# Antibody variants against a JAB domain protein

The target was a JAB domain-containing protein from the TACK group.

Target sequence: MKIYFCENVLYSLLSYARDMHPREIFLLLRGKRFRDGFLIYEFLFPPLTTLGKGFVSFNPSMIPIDLTIIGSLHSHPSGILEPSVEDYSGMYGVIMVIIAYPYNGVDCIAVFDKDGRHVHFEVVESSKC

Starting Fv, with heavy (H:) and light (L:) chains each numbered sequentially: VH: QVQLQESGPGLVKPSETLSLTCTVSGFSVSKYAWHWVRQAPGKGLEWLGVIEFLEETDYNTPFTSRLTISVDTSKNQFSLKLSSVTAADTAVYYCAREEDLYLDHWGQGTLVTVSS VL: EIVLTQSPDFQSVTPKEKVTITCRASQSVGDILHWYQQKPDQSPKLLIKHASILASGIPSRFSGSGSGTDFTLTINSLEAEDAATYYCQQDGSSPTTFGQGTKLEIK

A model of the two together, with the target as the first chain:
């Protein structure tokens, strides 16, 4: 499975994570499906986003059925680009994206599948989105 | 409205190359995957191949050595070249747009006859 | 390659009756199975996407069901305009394949 990020979306996510730091963010990712993967072109705020410092929560049952929502993204203020055990219990969709402090480029981003395996991703320019 | 229109020669000689173009209107060709499907007279649908939005191609096994699908973003078109044609390649050729792994828009089809 | 086998190949049906067409995949395709209608001298038209979701503008008398290997297209209360050839298509595995088609005629 391959993942493609629209450039404008990716840098918006990094910027938002920096603005919220040290507070964790949690977002849903909207993707267009292709034969060998997804193009992530938009992000959404979950229905029950808590804006308090240090955590984010949502109720998956409150999300309308929407086949374009293919994964989730959250931030790690610690700078660690590996998922915790608790991250898997909150996973939504087919991928989990982690962005980590200092949120300054693609080296701060990792993508994981349901089994915790790293998934390769590429950034695509906005003209292809 | 997304519209697809196939164009090209209706008659091709054996051993030559069949060349078709699909003109896309109402949407950017660079944002979708695009398919070619053919139907021999009185027969079913046969998938030929696809070009993905980053121009990676996937071709049906019988056609891997003869088929090329390409995109021209400046003209908002994609095309098919099928080399070394025989009478067995006589068919109606359809172009189609893929949305979420299904083919939601089809061209009207163009008949290509392979004959001397 | 995943082979899709439709049943029946041909059916002559009285208007207002229920019609059932099946599609069986040689391997699981999940729900990535779609149905198309093709009237004589026309392009195929999408009817059902992802096994069970009705495409935009398609009458509610059409429905789809199934997952994995066994899929069904149902036409409740057949109309004269439904005389056509119907195809299933999978894209759960490359290469994309179509069923051989089911031709419906009106008695």
């Amino acid at each position: 499975m391959k993942i493609y990020f629209c450039e404008n979306v990716l840098y918006s996510l990094l910027s938002y994570a920096r603005d919220m730091h040290p507070r964790e963010i949690f977002l849903l990712l909207r993707g267009k499906r292709f034969r060998d993967g997804f193009l992530i072109y938009e992000f959404l705020f979950p229905p029950l986003t808590t804006l308090g410092k240090g955590f984010v929560s949502f109720n998956p049952s409150m999300i309308p059925i929407d086949l374009t929502i293919i994964g989730s993204l959250h931030s790690h203020p610690s700078g660690i680009l590996e998922p915790s055990v608790e991250d898997y219990s909150g996973m939504y969709g087919v991928i989990m994206v982690i962005i980590a402090y200092p949120y300054n480029g693609v080296d701060c981003i990792a993508v994981f599948d349901k089994d915790g395996r790293h998934v390769h991703f590429e950034v695509v320019e906005s003209s292809k989105c | 409205q997304v519209q697809l229109q196939e164009s090209g020669p209706g008659l091709v000689k054996p051993s030559e190359t069949l060349s078709l173009t699909c003109t896309v209107s109402g949407f950017s060709v660079s944002k979708y995957a695009w398919h070619w499907v053919r139907q021999a007279p009185g027969k079913g649908l046969e998938w030929l191949g696809v070009i993905e939005f980053l121009e990676e191609t996937d071709y049906n096994t019988p056609f891997t050595s003869r088929l090329t699908i390409s995109v021209d973003t400046s003209k908002n078109q994609f095309s098919l070249k099928l080399s070394s044609v025989t009478a067995a390649d006589t068919a109606v050729y359809y172009c189609a747009r893929e949305e979420d792994l299904y083919l939601d828009h089809w061209g009207q089809g163009t008949l290509v006859t392979v004959s001397s | 390659e995943i082979v899709l086998t439709q049943s029946p190949d041909f059916q002559s049906v009285t208007p207002k009756e229920k019609v059932t067409i099946t599609c069986r995949a040689s391997q699981s395709v999940g729900d990535i199975l779609h149905w198309y209608q093709q009237k004589p001298d026309q392009s195929p038209k999408l009817l059902i996407k992802h096994a069970s979701i009705l495409a935009s503008g398609i009458p509610s008398r059409f429905s789809g069901s199934g997952s994995g290997t066994d899929f069904t297209l149902t036409i409740n209360s057949l109309e004269a305009e439904d005389a056509a050839t119907y195809y299933c298509q999978q894209d759960g595995s490359s290469p994309t394949t179509f069923g051989q088609g089911t031709k419906l005629e009106i008695k």

All structures and binding changes came from computational predictions of each variant's interface, not from measurement.

## 1. H:Tyrosine 32 to aspartate

In the starting design, the first reference, H:Tyr32 of CDR-H1 rested against target Lys32. The swap left the prediction about level and was not kept. Aspartate only grazed target Lys32 and Phe34, so the ring's contact was probably worth little here.

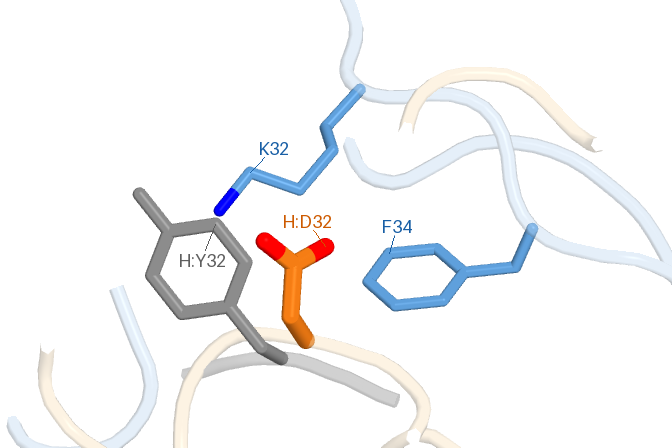
H:Tyrosine 32 (gray) to aspartate (orange), with target Lys32 and Phe34 (blue). Here and below, any dashes link polar atoms that lie close in one sampled model; the discussion ignores those that don't recur across predictions.

## 2. H:Serine 30 to histidine and H:histidine 35 to tyrosine

H:Ser30 brushed target Ser127 and Lys128, while H:His35 just reached target Arg35. The pair came out behind in the prediction. No reliable pose emerged; either larger side chain may have crowded its surroundings.

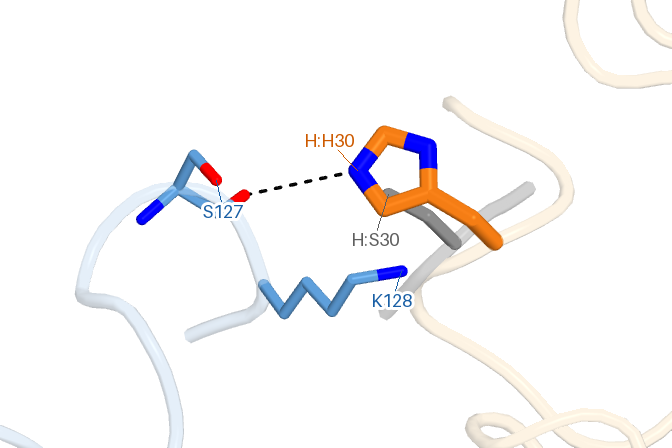
H:Serine 30 to histidine, with target Ser127 and Lys128.

## 3. H:Lysine 31 to tyrosine

H:Lys31 made a backbone hydrogen bond to target Lys32 and lay against target Cys129. Tyrosine was predicted to destabilize the complex greatly. The binder could not be placed with confidence, perhaps because the ring lacked room beside the target's C-terminus.

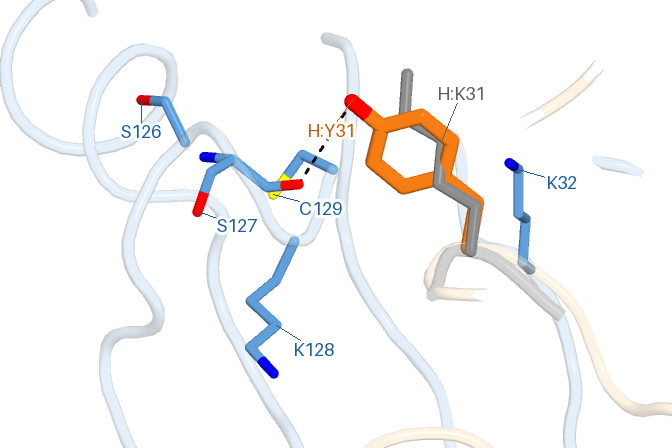
H:Lysine 31 to tyrosine, with target Lys32 and Ser126 through Cys129.

## 4. H:Leucine 101 to aspartate

H:Leu101 in CDR-H3 lay across target Arg33, Phe34 and Arg35. The predicted effect was strongly negative, and the pose was uncertain. Despite the arginines, this patch seemed to need nonpolar packing, which a short, charged side chain supplies poorly.

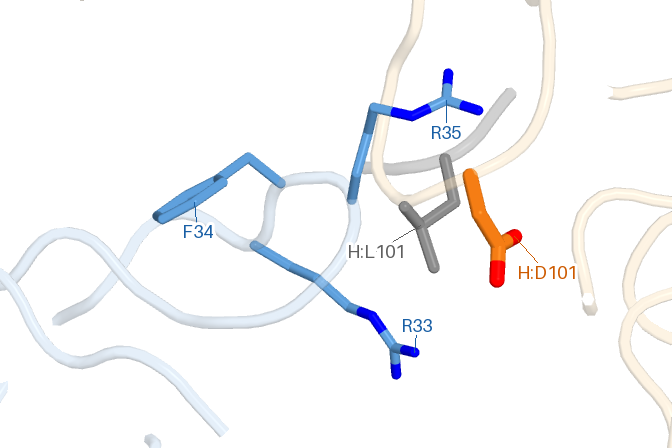
H:Leucine 101 to aspartate, with target Arg33, Phe34 and Arg35.

## 5. H:Phenylalanine 53 to methionine

H:Phe53 in CDR-H2 nestled against target Phe34 and Leu39. Methionine fell far behind in the prediction and gave no dependable pose. It is also hydrophobic, so the ring's flat, rigid shape likely mattered.

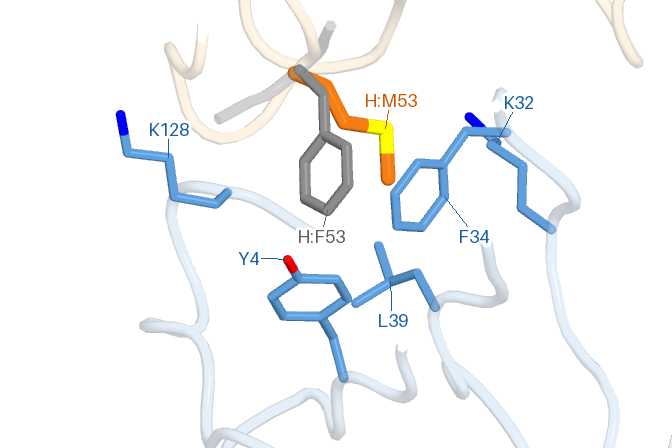
H:Phenylalanine 53 to methionine, with target residues including Tyr4, Phe34 and Leu39.

## 6. H:Lysine 31 to glycine and L:threonine 96 to serine

H:Lys31 contacted target Lys32 and Cys129, and L:Thr96 in CDR-L3 hydrogen-bonded to target Arg35. Together the swaps were predicted to stabilize the complex, and this variant became the reference.

H:Gly31 kept the bond to target Lys32 and added a backbone-to-backbone hydrogen bond with target Lys128. H:Ser30 bonded to the backbone of target Ser127, and H:Phe53 reached target Val124. Meanwhile, L:Ser96, H:Val50 and H:Glu52 held target Arg35 more loosely, and H:Glu56 lost its salt bridge to target Lys2. Glycine may have let the loop settle closer, though this step did not separate the swaps.

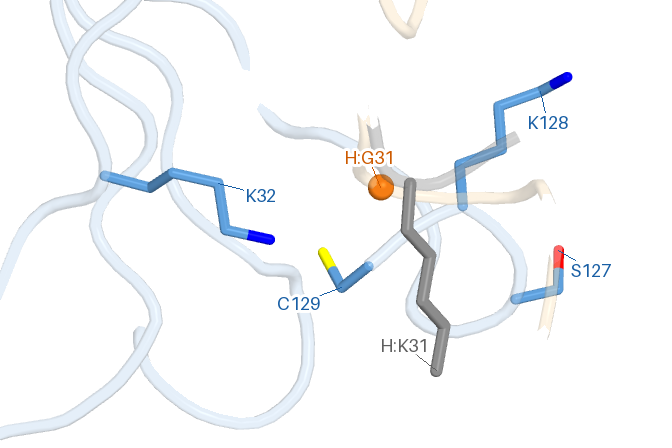
H:Lysine 31 to glycine, with target Lys32, Ser127, Lys128 and Cys129.

## 7. H:Glutamate 52 to tyrosine

H:Glu52 now only skimmed target Phe34 and Arg35. Tyrosine came out ahead in the prediction and was carried forward. Its ring leaned on target Phe34, while L:Asp91 gained a backbone hydrogen bond to target Arg35. Aromatic packing probably served better than an underused charge.

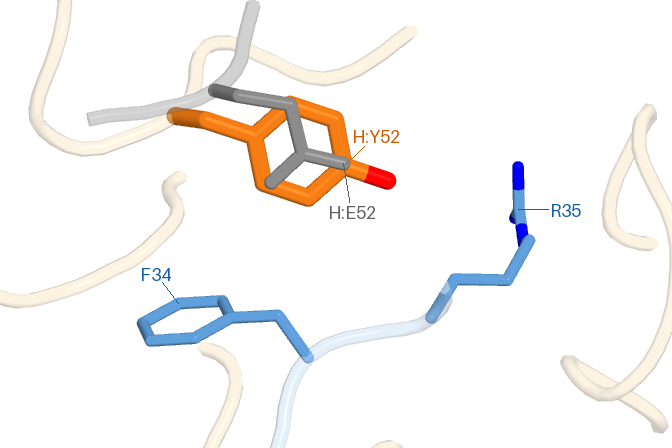
H:Glutamate 52 to tyrosine, with target Phe34 and Arg35.

## 8. L:Serine 94 to aspartate

L:Ser94 had marginal contact with target Arg35. The predicted effect was roughly neutral, so the reference stood. Aspartate formed a salt bridge with that arginine, but H:Tyr52 lost its packing against target Phe34, possibly cancelling the gain.

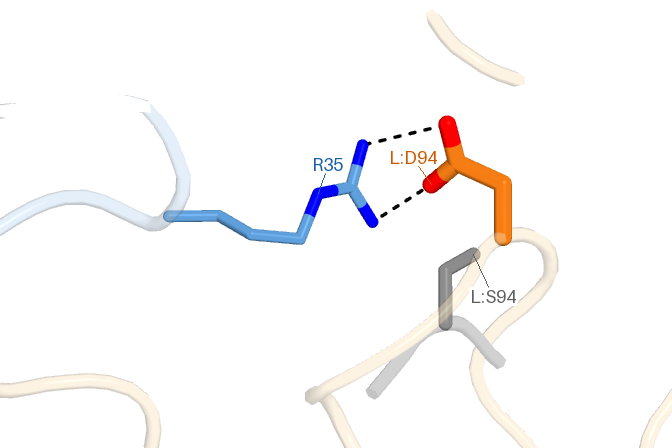
L:Serine 94 to aspartate, with target Arg35.

## 9. H:Alanine 33 to leucine

H:Ala33 sat against target Phe34. Leucine was predicted to destabilize the complex. It still met that ring, and new packing appeared at target Arg35 and Lys2. However, H:Ser30 lost its bond to target Ser127, H:Phe53 left target Val124, and L:Asp91 lost its backbone bond to target Arg35. The added bulk likely shifted the binder.

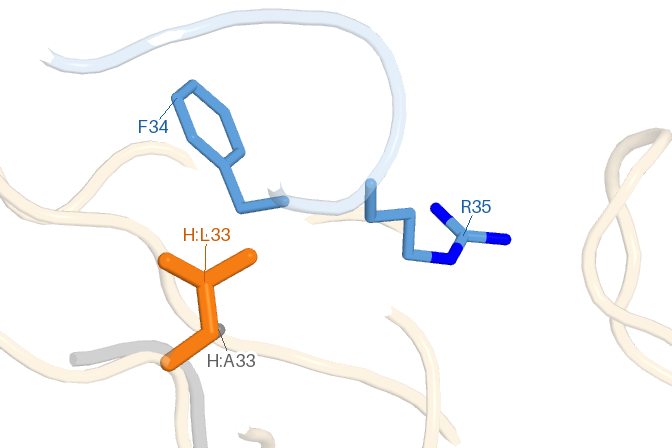
H:Alanine 33 to leucine, with target Phe34 and Arg35 and the old binder overlaid on the new pose.

## 10. H:Aspartate 58 to glutamate

H:Asp58 in CDR-H2 formed a salt bridge with target Arg35. The swap had a positive predicted effect and joined the reference. Glutamate made the same bridge, so the contacts did not explain the gain, although its longer reach may have eased the geometry.

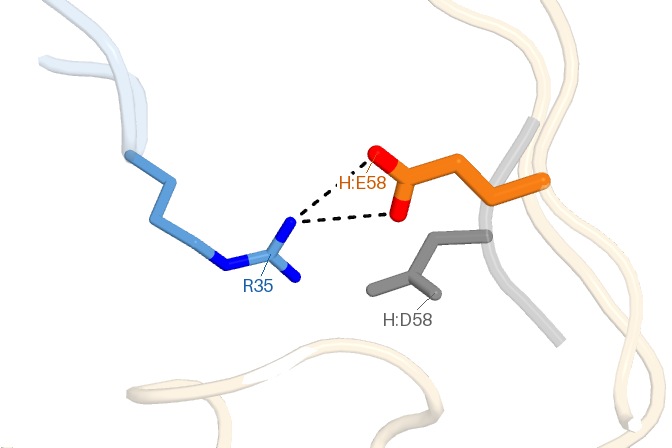
H:Aspartate 58 to glutamate, with target Arg35.

## 11. H:Serine 30 to asparagine and H:glutamate 58 to aspartate

H:Ser30 bonded to the backbone of target Ser127 and touched target Lys128 and Cys129; H:Glu58 paired with target Arg35. This variant came out far behind in the prediction. All those contacts persisted, leaving the drop unexplained. Undoing step 10 presumably contributed, but asparagine's share was not isolated.

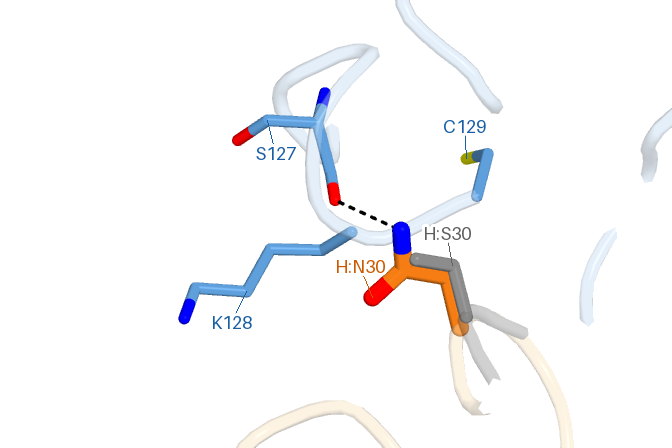
H:Serine 30 to asparagine, with target Ser127, Lys128 and Cys129.

## 12. H:Serine 30 to tyrosine and H:phenylalanine 53 to leucine

H:Ser30 held the target's C-terminal residues, and H:Phe53 covered target Tyr4, Phe34, Leu39 and Val124. The swaps were predicted to destabilize the complex severely.

H:Tyr30 retained only target Lys128, H:Leu53 lost target Tyr4 and Val124, and H:Leu54 also left that valine. New polar contacts with target Arg35 and Lys2 apparently could not offset the thinner packing and missing hydrogen bond. Neither swap could be blamed alone.

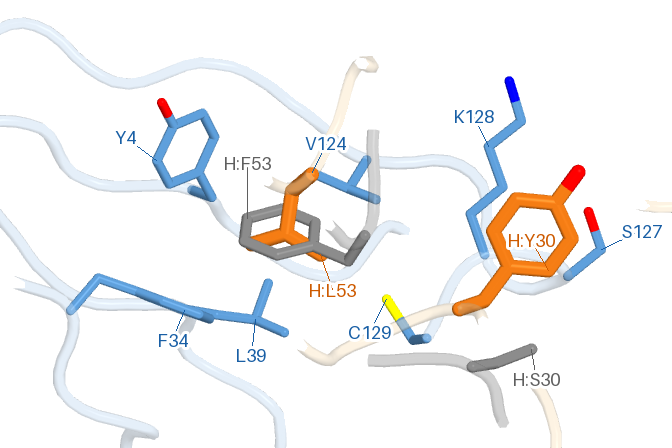
H:Serine 30 to tyrosine and H:phenylalanine 53 to leucine, with target Tyr4, Phe34, Leu39, Val124 and Ser127 through Cys129.

## 13. H:Tyrosine 32 to aspartate and H:glutamate 98 to aspartate

H:Tyr32 lay against target Lys32, while H:Glu98 in CDR-H3 lightly touched target Arg33 and Phe34. The predicted effect was large and negative.

Both aspartates formed salt bridges with target Lys32, yet H:Gly31 lost its backbone bond there. H:Leu54 slipped off target Val124, and H:Leu101 off target Arg35. The new charge pairs may have distorted the fit. Step 1 cast suspicion on H:Asp98, though it used an earlier reference.

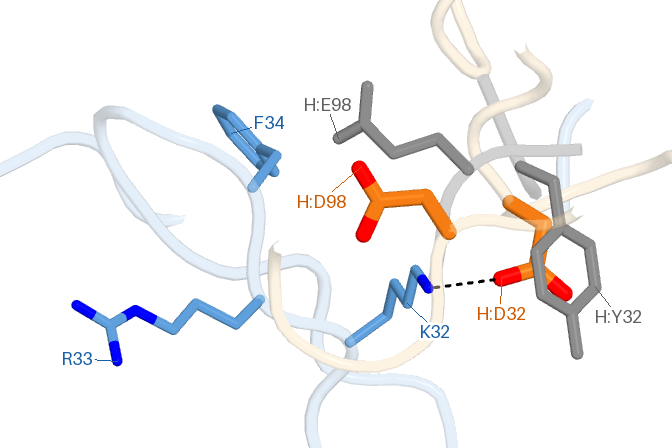
H:Tyrosine 32 and H:glutamate 98 to aspartate, with target Lys32, Arg33 and Phe34.

## 14. H:Glutamate 98 to threonine

H:Glu98, at the fringe of target Arg33 and Phe34, was now swapped alone. The prediction put threonine far behind the reference. It made no stable target contact, while H:Tyr52 gained a hydrogen bond to target Arg35. These changes hardly explained the loss; glutamate may have supported the loop's shape or complemented the nearby positive charge.

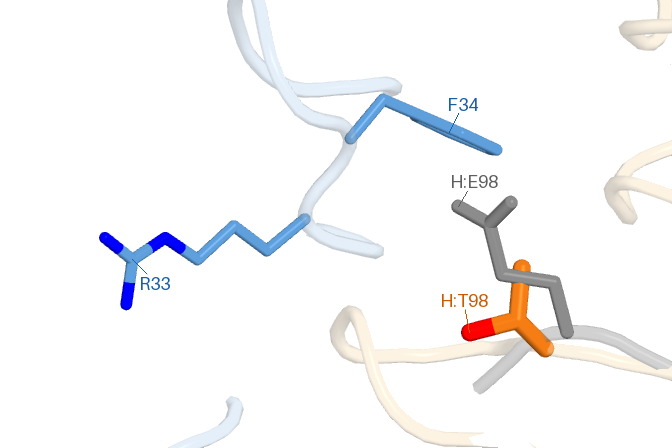
H:Glutamate 98 to threonine, with target Arg33 and Phe34.

## 15. H:Glycine 31 to lysine

H:Gly31 made backbone hydrogen bonds with target Lys32 and Lys128. Restoring lysine was predicted to destabilize the complex sharply, and no trustworthy pose remained. This isolated glycine's importance and, like step 3, suggested little room for a large side chain.

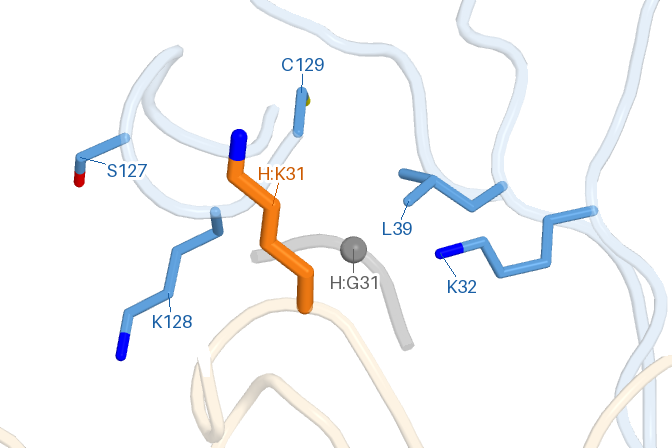
H:Glycine 31 to lysine, with target Lys32, Leu39 and Ser127 through Cys129.

## What the predictions favored

The best design was the reference from step 10, far ahead of the start in the prediction and with a confidently modelled interface. It carried H:lysine 31 to glycine, H:glutamate 52 to tyrosine, H:aspartate 58 to glutamate and L:threonine 96 to serine, the last never tested alone.

Final sequence: VH: QVQLQESGPGLVKPSETLSLTCTVSGFSVSGYAWHWVRQAPGKGLEWLGVIYFLEETEYNTPFTSRLTISVDTSKNQFSLKLSSVTAADTAVYYCAREEDLYLDHWGQGTLVTVSS VL: EIVLTQSPDFQSVTPKEKVTITCRASQSVGDILHWYQQKPDQSPKLLIKHASILASGIPSRFSGSGSGTDFTLTINSLEAEDAATYYCQQDGSSPSTFGQGTKLEIK

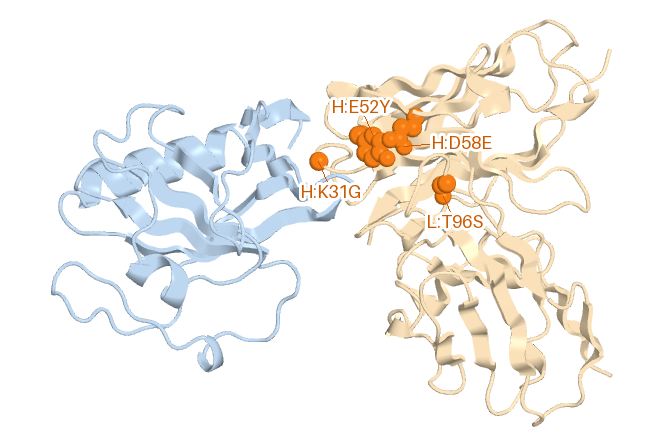
The final complex, with the target pale blue, the binder pale orange and side chains differing from the start as orange spheres.

At the target's C-terminus and Lys32, the predictions favored small residues bonding through or to backbone: H:Gly31 and probably H:Ser30. Around target Phe34, they favored aromatic H:Tyr52 and H:Phe53, compact H:Ala33 and nonpolar H:Leu101, with H:Phe53 and H:Leu54 extending the packing to target Tyr4 and Val124. Target Arg35 paired with acidic H:Glu58 and L:Asp91, and H:Glu98 was worth keeping despite its sparse contacts.

The predictions argued against bulk at H:31 or H:33, an acid at H:101, losing the ring at H:53 and shortening H:98. Extra salt bridges brought no predicted benefit where packing or backbone hydrogen bonds were lost alongside them.